# Mutating a minibinder against the chi subunit of DNA polymerase III

A phenylalanine on a surface loop was the landmark of this site on the chi subunit of gammaproteobacterial DNA polymerase III. Tryptophans and several arginines lay around it, and an 88-residue minibinder met them with its β-strands and a helix. The structures were all modeled, so every effect on binding is a prediction.

Target sequence: MPPRATEPAAAVATRIEFYVLATAGEAACLATACRLVDKARSQGLSVWIRTTSAAQSAAIDRELWTWRRGSFIAHRIHAPGRRPWPVLIGTGAPPESHRALLLNLADDVPDGFEACSRLIEIVDAREDILAASRARYKVYRDRGFAPSTVRL

Starting binder: RSPVRVLSASYSYDRGGDEAEIRMELERDGRVFRVRARITYRDGLYTIRFSIENADLAIEAEFTLPTLREAFENAEEFPEEEIRRFLQ

Here is the predicted structure of the unmutated complex.
């Protein structure tokens, strides 16, 4: 299928990928998030991890510190005036420095995703999570994006 | 007094899993300091080795810490503390 702005010079729409897990549960989501962040960091990419709440931010922050021995993922929860690290966690839109990869753990369409090079959605097999993910997929499709699916 | 500013920072790590390196240029009162922090992991512990330099200062230091979090927090905090001490 041709791009929406047929063959525009240098314009690149956000690549959207849904990572769909066979198992249900937050732990599988967090483990997958850590693996994807690790891969992105090995490629030199900055990462914005988008969460729904402070509790979810604390959960992924804790997981990133402990998910694998020998991990060296510099990350922190984003706050005004705090020095940015290569991986930031927050509930809002990514700052300009962190638009290479938006990793969405929340259940709604992330503000500012169009300014990012990549958007990754992580979806586990819980029924409510699947339903919310289908709603976001439709929104992306309706806005002219062509999300792809990776089954794990 | 002016805060320590970060002029540049780069974070890299060896995907083989044994070390990371942080390079920073820090500035205070018009003075620029080059900082290198190398973090390695061995036998359950993280060792961070610092080099902090400018024309008038050369500091090397090493700490061994039980967690990655402490290692990265030290990578940020120790150079600032040393620069402030030097410029006091």
């Amino acid at each position: 299928m041709p791009p929406r702005a047929t063959e525009p010079a240098a314009a690149v729409a956000t690549r959207i990928e849904f990572y769909v897990l066979a198992t249900a549960g937050e732990a599988a989501c967090l483990a997958t998030a850590c693996r994807l962040v690790d891969k992105a960091r090995s490629q030199g990419l900055s990462v914005w991890i988008r969460t729904t709440s402070a509790a979810q931010s604390a959960a992924i922050d804790r997981e990133l510190w402990t998910w694998r021995r020998g991990s060296f993922i510099a990350h922190r929860i984003h706050a005004p005036g705090r020095r940015p690290w290569p991986v930031l966690i927050g509930t809002g839109a990514p700052p300009e420095s962190h638009r290479a990869l938006l990793l969405n753990l929340a259940d709604d369409v992330p503000d500012g995703f169009e300014a990012c090079s990549r958007l990754i959605e992580i979806v586990d097999a819980r029924e409510d999570i699947l339903a919310a993910s289908r709603a976001r997929y439709k929104v992306y499709r309706d806005r002219g994006f062509a999300p792809s699916t990776v089954r794990l | 007094r002016s805060p320590v500013r970060v002029l540049s920072a780069s974070y890299s790590y060896d995907r083989g899993g044994d070390e990371a390196e942080i390079r920073m240029e820090l500035e205070r009162d018009g003075r620029v300091f080059r900082v290198r922090a190398r973090i390695t992991y061995r036998d359950g512990l993280y060792t961070i080795r610092f080099s902090i330099e400018n024309a008038d200062l050369a500091i090397e230091a090493e700490f061994t810490l039980p967690t990655l979090r402490e290692a990265f927090e030290n990578a940020e905090e120790f150079p600032e503390e040393e620069i402030r001490r030097f410029l006091q």

Each round mutated the parent sequence, meaning the best design up to that point, and was judged against it.

## Around the target's Phe72

Round 1 introduced L68N, and the binder became far less likely to bind, by the model. Its helix residue Leu68 had rested against the target's Trp65 and Phe72. The variant could not be placed reliably, perhaps because a polar amide covered those rings poorly.

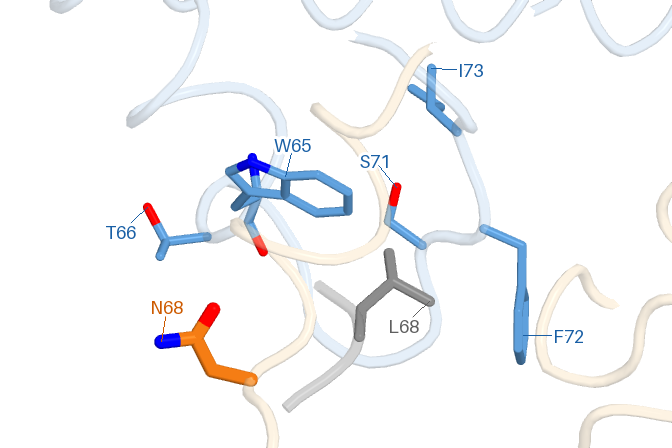
L68N overlaid on the parent pose near target Trp65 and Phe72, with the old side chain gray, the new one orange and target residues blue. Dashes in these pictures mark polar contacts in a single prediction; only those that persist from model to model count as bonds in the text.

In round 2, Y46I had a large negative predicted effect. Tyr46, on the binder's fourth strand, had leaned on the target's Phe72. No dependable pose emerged with isoleucine, which lacks the ring's reach and flat face.

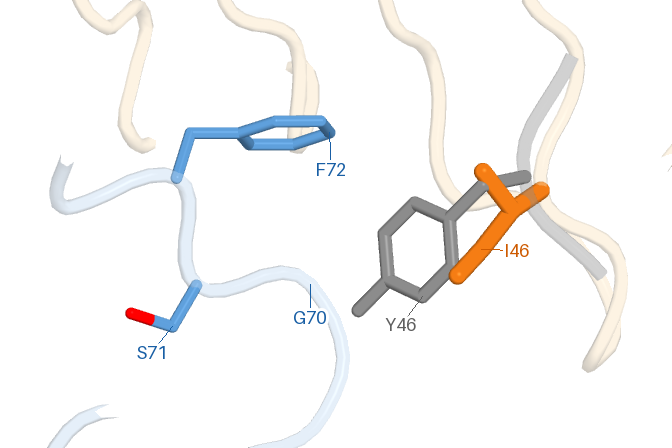
Y46I overlaid on the parent pose beside target Gly70, Ser71 and Phe72.

## The first strand and the helix

Round 3 tried Y11V, and the predicted effect was strongly negative. On the binder's first strand, Tyr11 had contacted the target's Ala74 and Pro86 and made a backbone hydrogen bond with Arg41. The variant's placement was uncertain; valine was probably too short to span that patch.

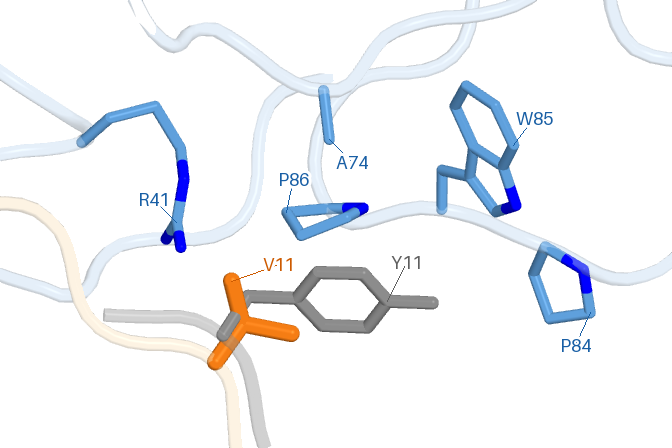
Y11V overlaid on the parent pose near target Arg41, Ala74 and Pro86.

Round 4 combined Y11H, I39M, E76P and E80Q, leaving the binder much less likely to bind, by the model, and without a reliable pose. Besides shrinking the ring at 11, it altered third-strand Ile39, which had touched the target's Phe72. It also removed the helix charges that paired with the target's Arg76 and Arg83, and proline may have distorted the helix. No single mutation could be blamed.

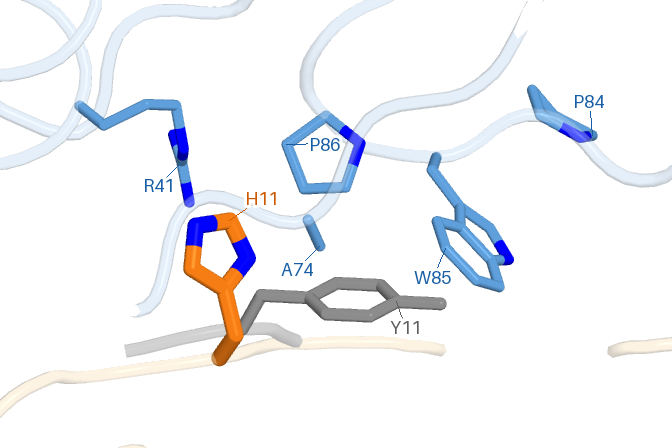
Y11H overlaid on the parent pose near target Ala74, Trp85 and Pro86.

With Y11W in round 5, the predicted effect was positive, and the variant became the parent sequence. Tryptophan kept the contacts with the target's Ala74 and Pro86 and reached Trp85, although the backbone bond with Arg41 disappeared. Its broader ring apparently covered more nonpolar surface. Elsewhere, the binder's Val4 gained a backbone hydrogen bond with the target's Arg83, while Glu76 stopped resting against that arginine.

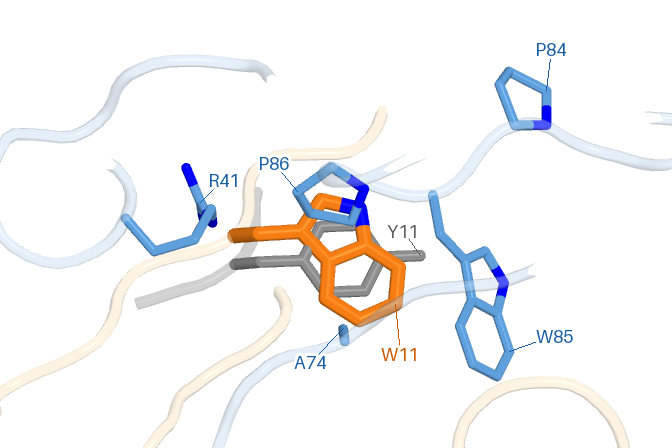
Y11W beside target Ala74, Trp85 and Pro86.

## Facing the target's Trp65 and Phe72

Round 6 tested L68S, which by the model was far less likely to bind. Like asparagine, serine replaced the leucine against the target's Trp65 and Phe72 and gave no trustworthy pose. In this parent sequence, the position seemed to need nonpolar bulk.

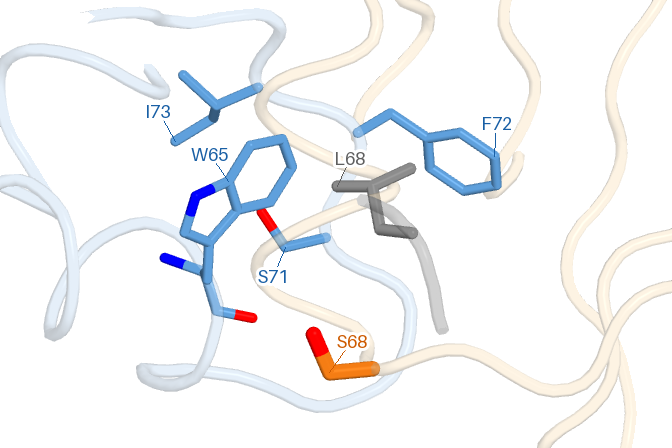
L68S overlaid on the parent pose near target Trp65 and Phe72.

Round 7 brought I39L, with a positive predicted effect, and it was carried forward. Both isomers touched the target's Phe72, so the visible differences lay nearby. The binder's Tyr13 now met the target's Ser71, and its Asp18 touched Gly70 and formed a salt bridge with Arg68, while its Tyr46 lost a hydrogen bond to the Ser71 backbone. Moving the side chain's branch point may have let the loop settle better.

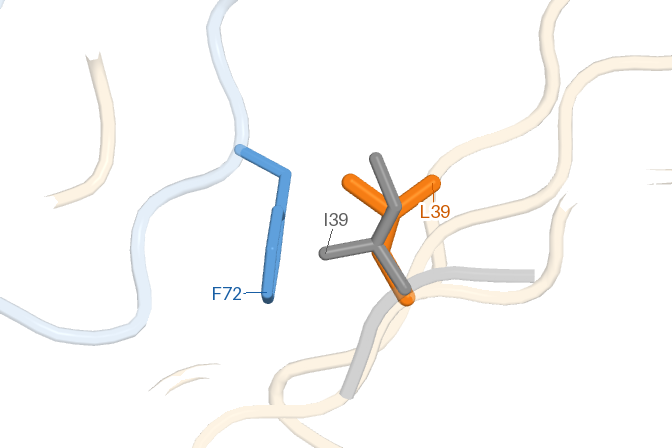
I39L beside target Phe72.

Round 8 joined A9R, L68S, F72L and E80D. The result was more likely to bind, by the model, and all four entered the parent sequence. On the first strand, Arg9 hydrogen-bonded to the backbone of the target's Pro84, where alanine had made no lasting contact. In the helix, Asp80 preserved the salt bridge with the target's Arg83. The binder's Leu72 kept the old phenylalanine's contacts with the target's Trp65, Phe72, Ala74 and Trp85, though not Ile73, and Ser68 touched only Phe72.

The binder's Arg15 also reached the target's Lys39, while its Tyr13 traded Arg68 and Ser71 for Ile73. Serine at 68, costly alone, may have been accommodated by repacking around positions 39 and 72, or offset by the other mutations.

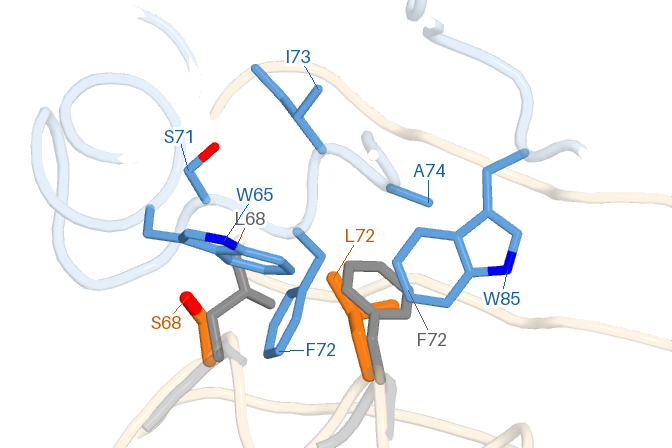
F72L and L68S near target Trp65, Phe72, Ala74 and Trp85.

## The first strand and neighboring loop

Round 9 made the reversion W11Y, and the predicted effect was negative. Tyrosine still met the target's Ala74 and Pro86 but lost Trp85. This mirrored round 5, supporting the inference that tryptophan's extra surface mattered, and Trp11 stayed.

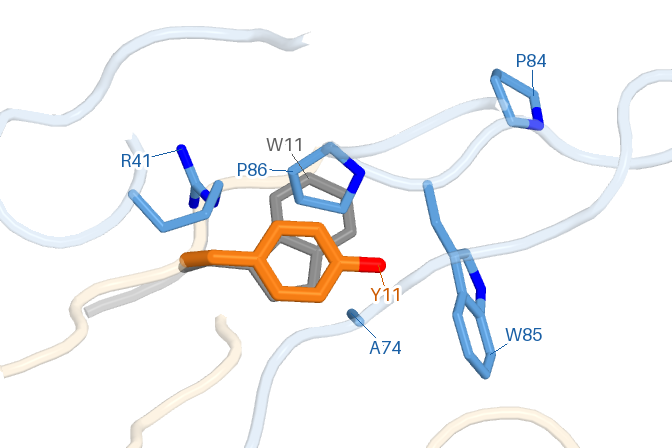
W11Y beside target Ala74, Trp85 and Pro86.

In round 10, S12T, G17A and L45R together made the binder more likely to bind, by the model, and were kept. These positions, on the first strand, the following loop and the fourth strand, had no persistent target contact before or after. The binder's Tyr13 nevertheless regained its hydrogen bond with the target's Arg68 and its contact with Ser71, releasing Ile73, and its Tyr46 bonded to the Gly70 backbone. The effect was presumably indirect, and the contacts did not reveal its source.

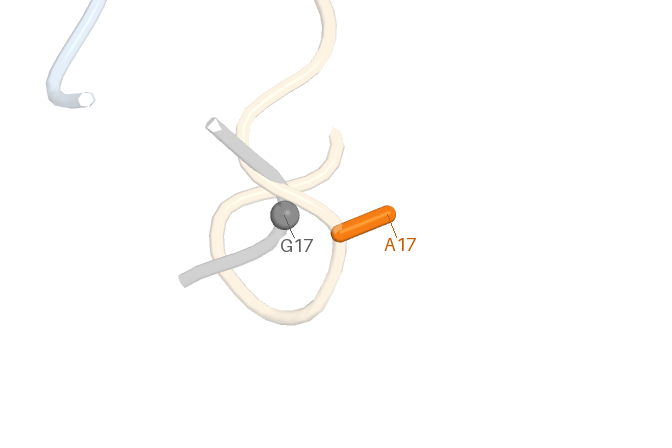
G17A, with no target residue near enough to be drawn.

R15L, in round 11, had a large negative predicted effect. In the binder's loop, Arg15 had lain along the target's Asp38, Lys39 and Ser42 and formed a salt bridge with Asp38. Leucine touched only Ser42, and the binder's Tyr13 lost the target's Arg68 and Ser71. The arginine's charge and reach evidently outweighed any repulsion from the target's nearby Arg68.

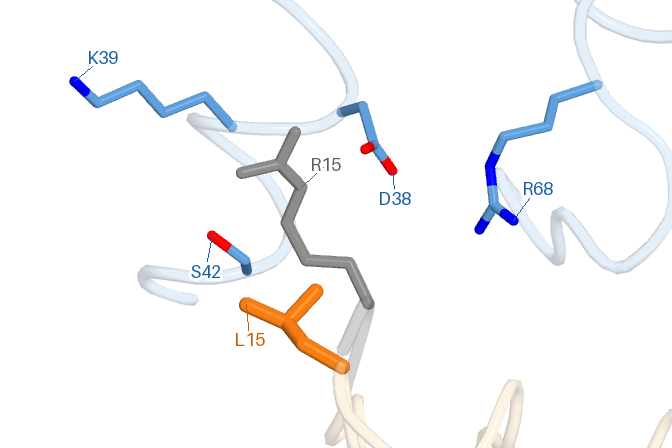
R15L near target Asp38, Lys39, Ser42 and Arg68.

Round 12 applied R9G, Y13F, R15Q and D18P, and the model made this variant far less likely to bind, with no convincing pose. The mutations removed the side chain that bonded to the target's Pro84, the hydroxyl that could bond to Asp38 and Arg68, and the charges paired with those same two residues. So much polar chemistry went at once that the individual costs were unknown.

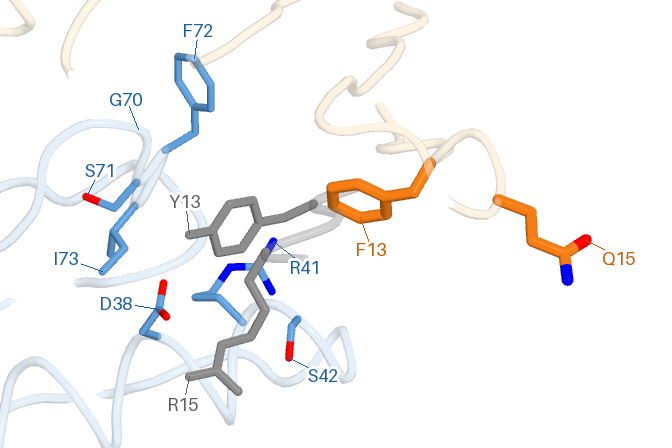
Y13F and R15Q overlaid on the parent pose near target Asp38, Arg41, Ser42 and Phe72.

## The helix and the sheet beside it

For V4W, T40F, E76F and D80Q in round 13, the predicted effect was negative. Phe76 still touched the target's Trp85 but lost glutamate's hydrogen bond to it and the salt bridge with Arg76. Gln80 and Trp4 both lost hold of the target's Arg83, although the binder's Arg9 now lay against it. Third-strand position 40 only grazed the target's Phe72 either way. The lost charge pairs were a plausible cause, but were not tested alone.

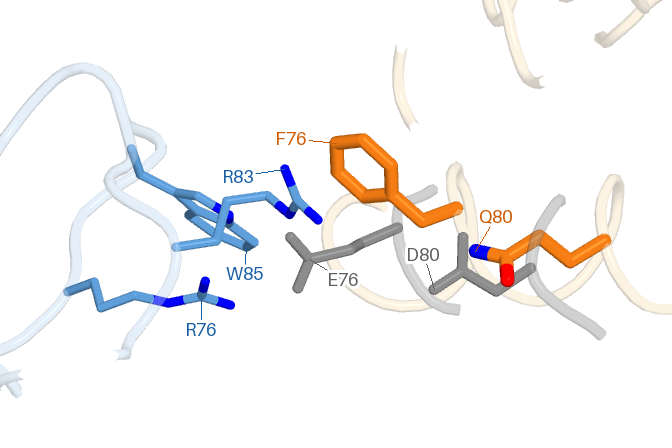
E76F and D80Q near target Arg76, Arg83 and Trp85.

Round 14 grouped E19V, L39I, Y46N and R69S, with a strongly negative predicted effect and no reliable placement. Glu19 had scarcely reached the target's Phe72, but Leu39 and Tyr46 had both pressed on it, and the binder's Arg69 had rested on the target's Trp65. Rounds 2 and 7 made positions 46 and 39 reasonable suspects.

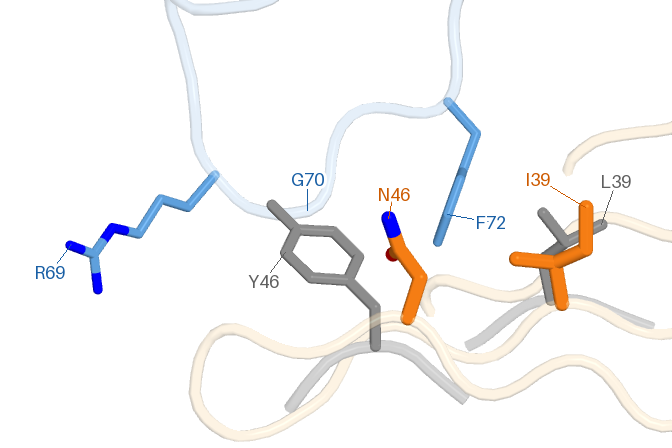
Y46N and L39I overlaid on the parent pose near target Arg69, Gly70 and Phe72.

After S68I in round 15, the binder was less likely to bind, by the model. Isoleucine added the target's Trp65 and Ser71 to serine's contact with Phe72, but the binder's Leu72 lost touch with that ring. Bulk at 68 had seemed necessary beside the binder's original phenylalanine; in this remodeled helix, a β-branched residue may have crowded its neighbor.

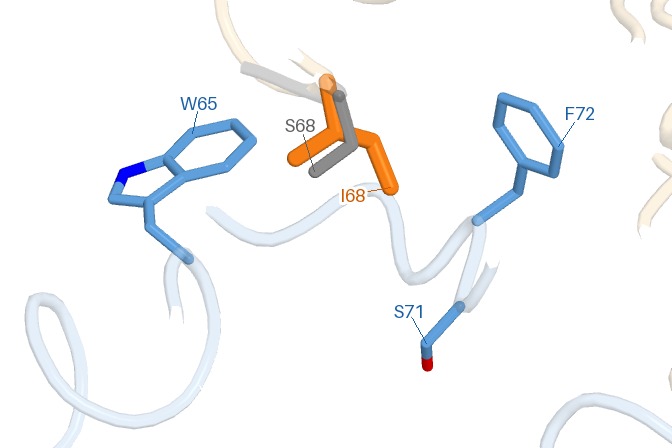
S68I beside target Trp65, Ser71 and Phe72.

Round 16 carried R9I, A71M and E76Y and was much less likely to bind, by the model. It removed the side chains that bonded to the target's Pro84 backbone and paired with Arg76, while enlarging a helix residue that had no regular target contact. The pose was too uncertain to separate these effects.

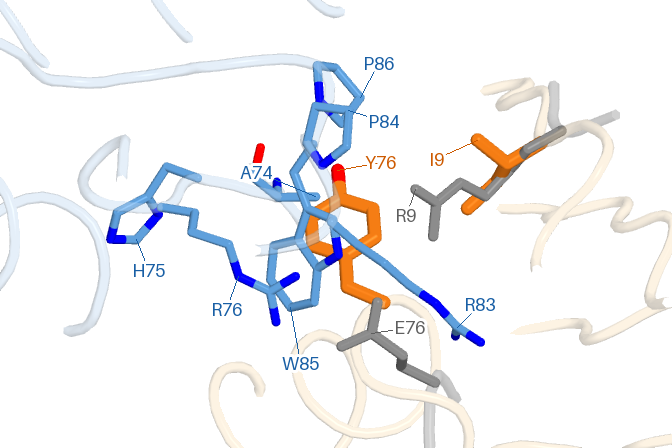
E76Y and R9I overlaid on the parent pose near target Arg76, Pro84 and Trp85.

## The pocket for the target's loop

Round 17 introduced L39F, whose predicted effect was large and negative. The binder adopted a different pose, with Phe39 against the target's Arg83 instead of Phe72. The added ring probably occupied space that the target's own phenylalanine needed.

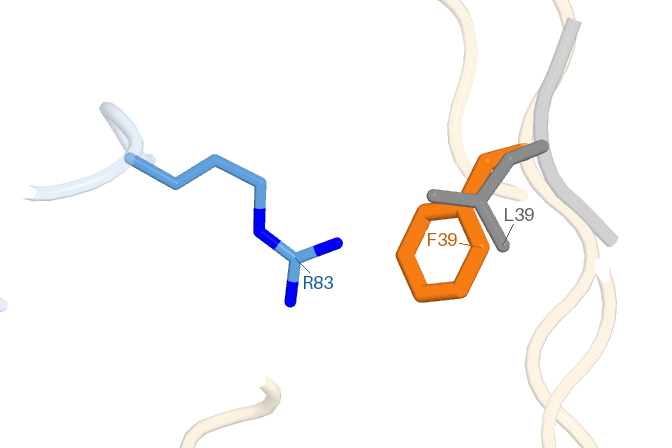
L39F near target Arg83, with the old binder overlaid on the new pose.

In round 18 came R15M, D18E and R69K, and the predicted effect was negative. Met15 touched the target's Asp38 without a salt bridge and no longer reached Lys39 or Ser42. Glu18, on the second strand, kept its charge yet lost the pairing with the target's Arg68 and merely brushed that loop. Lys69 still lay on the target's Trp65, while the binder's Tyr13 exchanged Ser71 for Ile73. The lost salt bridges offered the likeliest explanation.

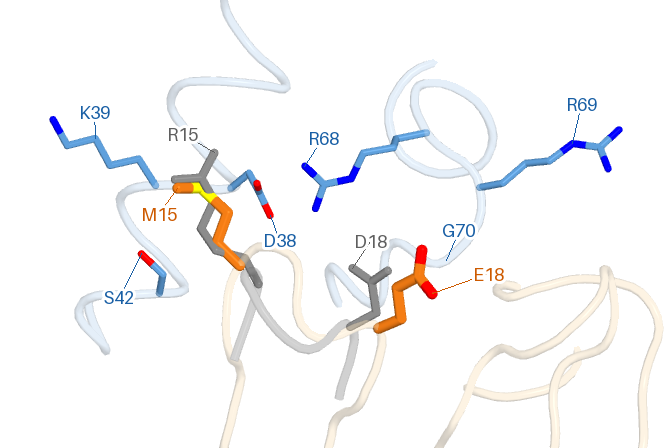
R15M and D18E near target Asp38, Ser42, Arg68 and Gly70.

Round 19 tested V4P, Y41F, Y46F and L72K, a set far less likely to bind, by the model, and impossible to place reliably. Proline removed a backbone donor where Val4 had bonded with the target's Arg83. Both tyrosines flanking the target's Phe72 lost their hydroxyls, including the one available to the Gly70 backbone. Lysine brought charge to the nonpolar patch around the target's Trp65 and Trp85. Any of these could have contributed.

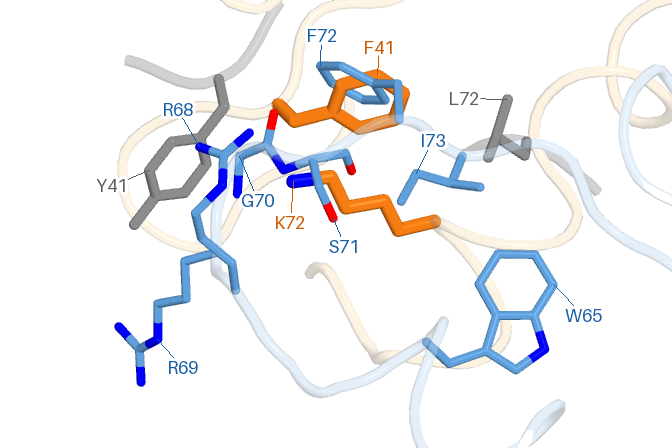
L72K and Y41F overlaid on the parent pose near target Trp65, Gly70 and Phe72.

## The whole interface

The best design was the parent sequence from round 10, carrying A9R, Y11W, S12T, G17A, I39L, L45R, L68S, F72L and E80D. By the model, it was far more likely to bind than the starting binder, and its interface was predicted with confidence.

Final binder: RSPVRVLSRSWTYDRGADEAEIRMELERDGRVFRVRARLTYRDGRYTIRFSIENADLAIEAEFTLPTSREALENAEEFPDEEIRRFLQ

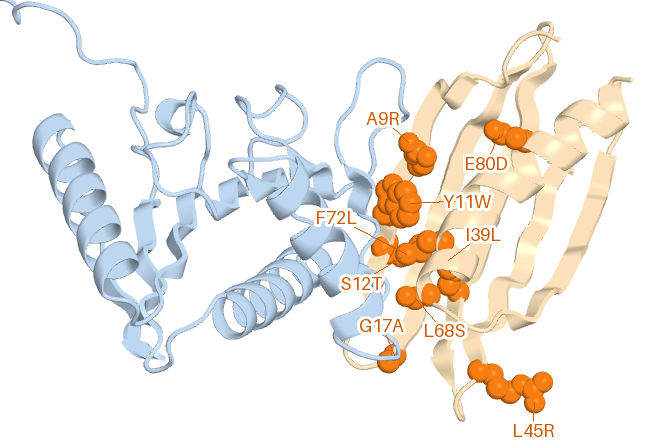
The final complex, with the target pale blue, the binder pale orange and side chains that differ from the start as orange spheres.

The predictions favored a close-fitting pocket for the target's Phe72, lined by the binder's Tyr13, Ala20, Leu39, Tyr41, Tyr46, Ser68 and Leu72. Leucine was preferred at 39 and tyrosine over isoleucine at 46, while the best size at 68 depended on the surrounding sequence. At 11, they favored tryptophan spanning the target's Ala74, Trp85 and Pro86.

Around this core, they favored complementary charges: the binder's Arg15 against the target's Asp38, and its Asp18, Glu76 and Asp80 against the target's Arg68, Arg76 and Arg83, respectively. Only Arg15 among these was tested alone. The predictions argued against a smaller side chain at 11, an aromatic ring at 39, isoleucine at 68 in the remodeled helix, and neutral replacements for the charged rim.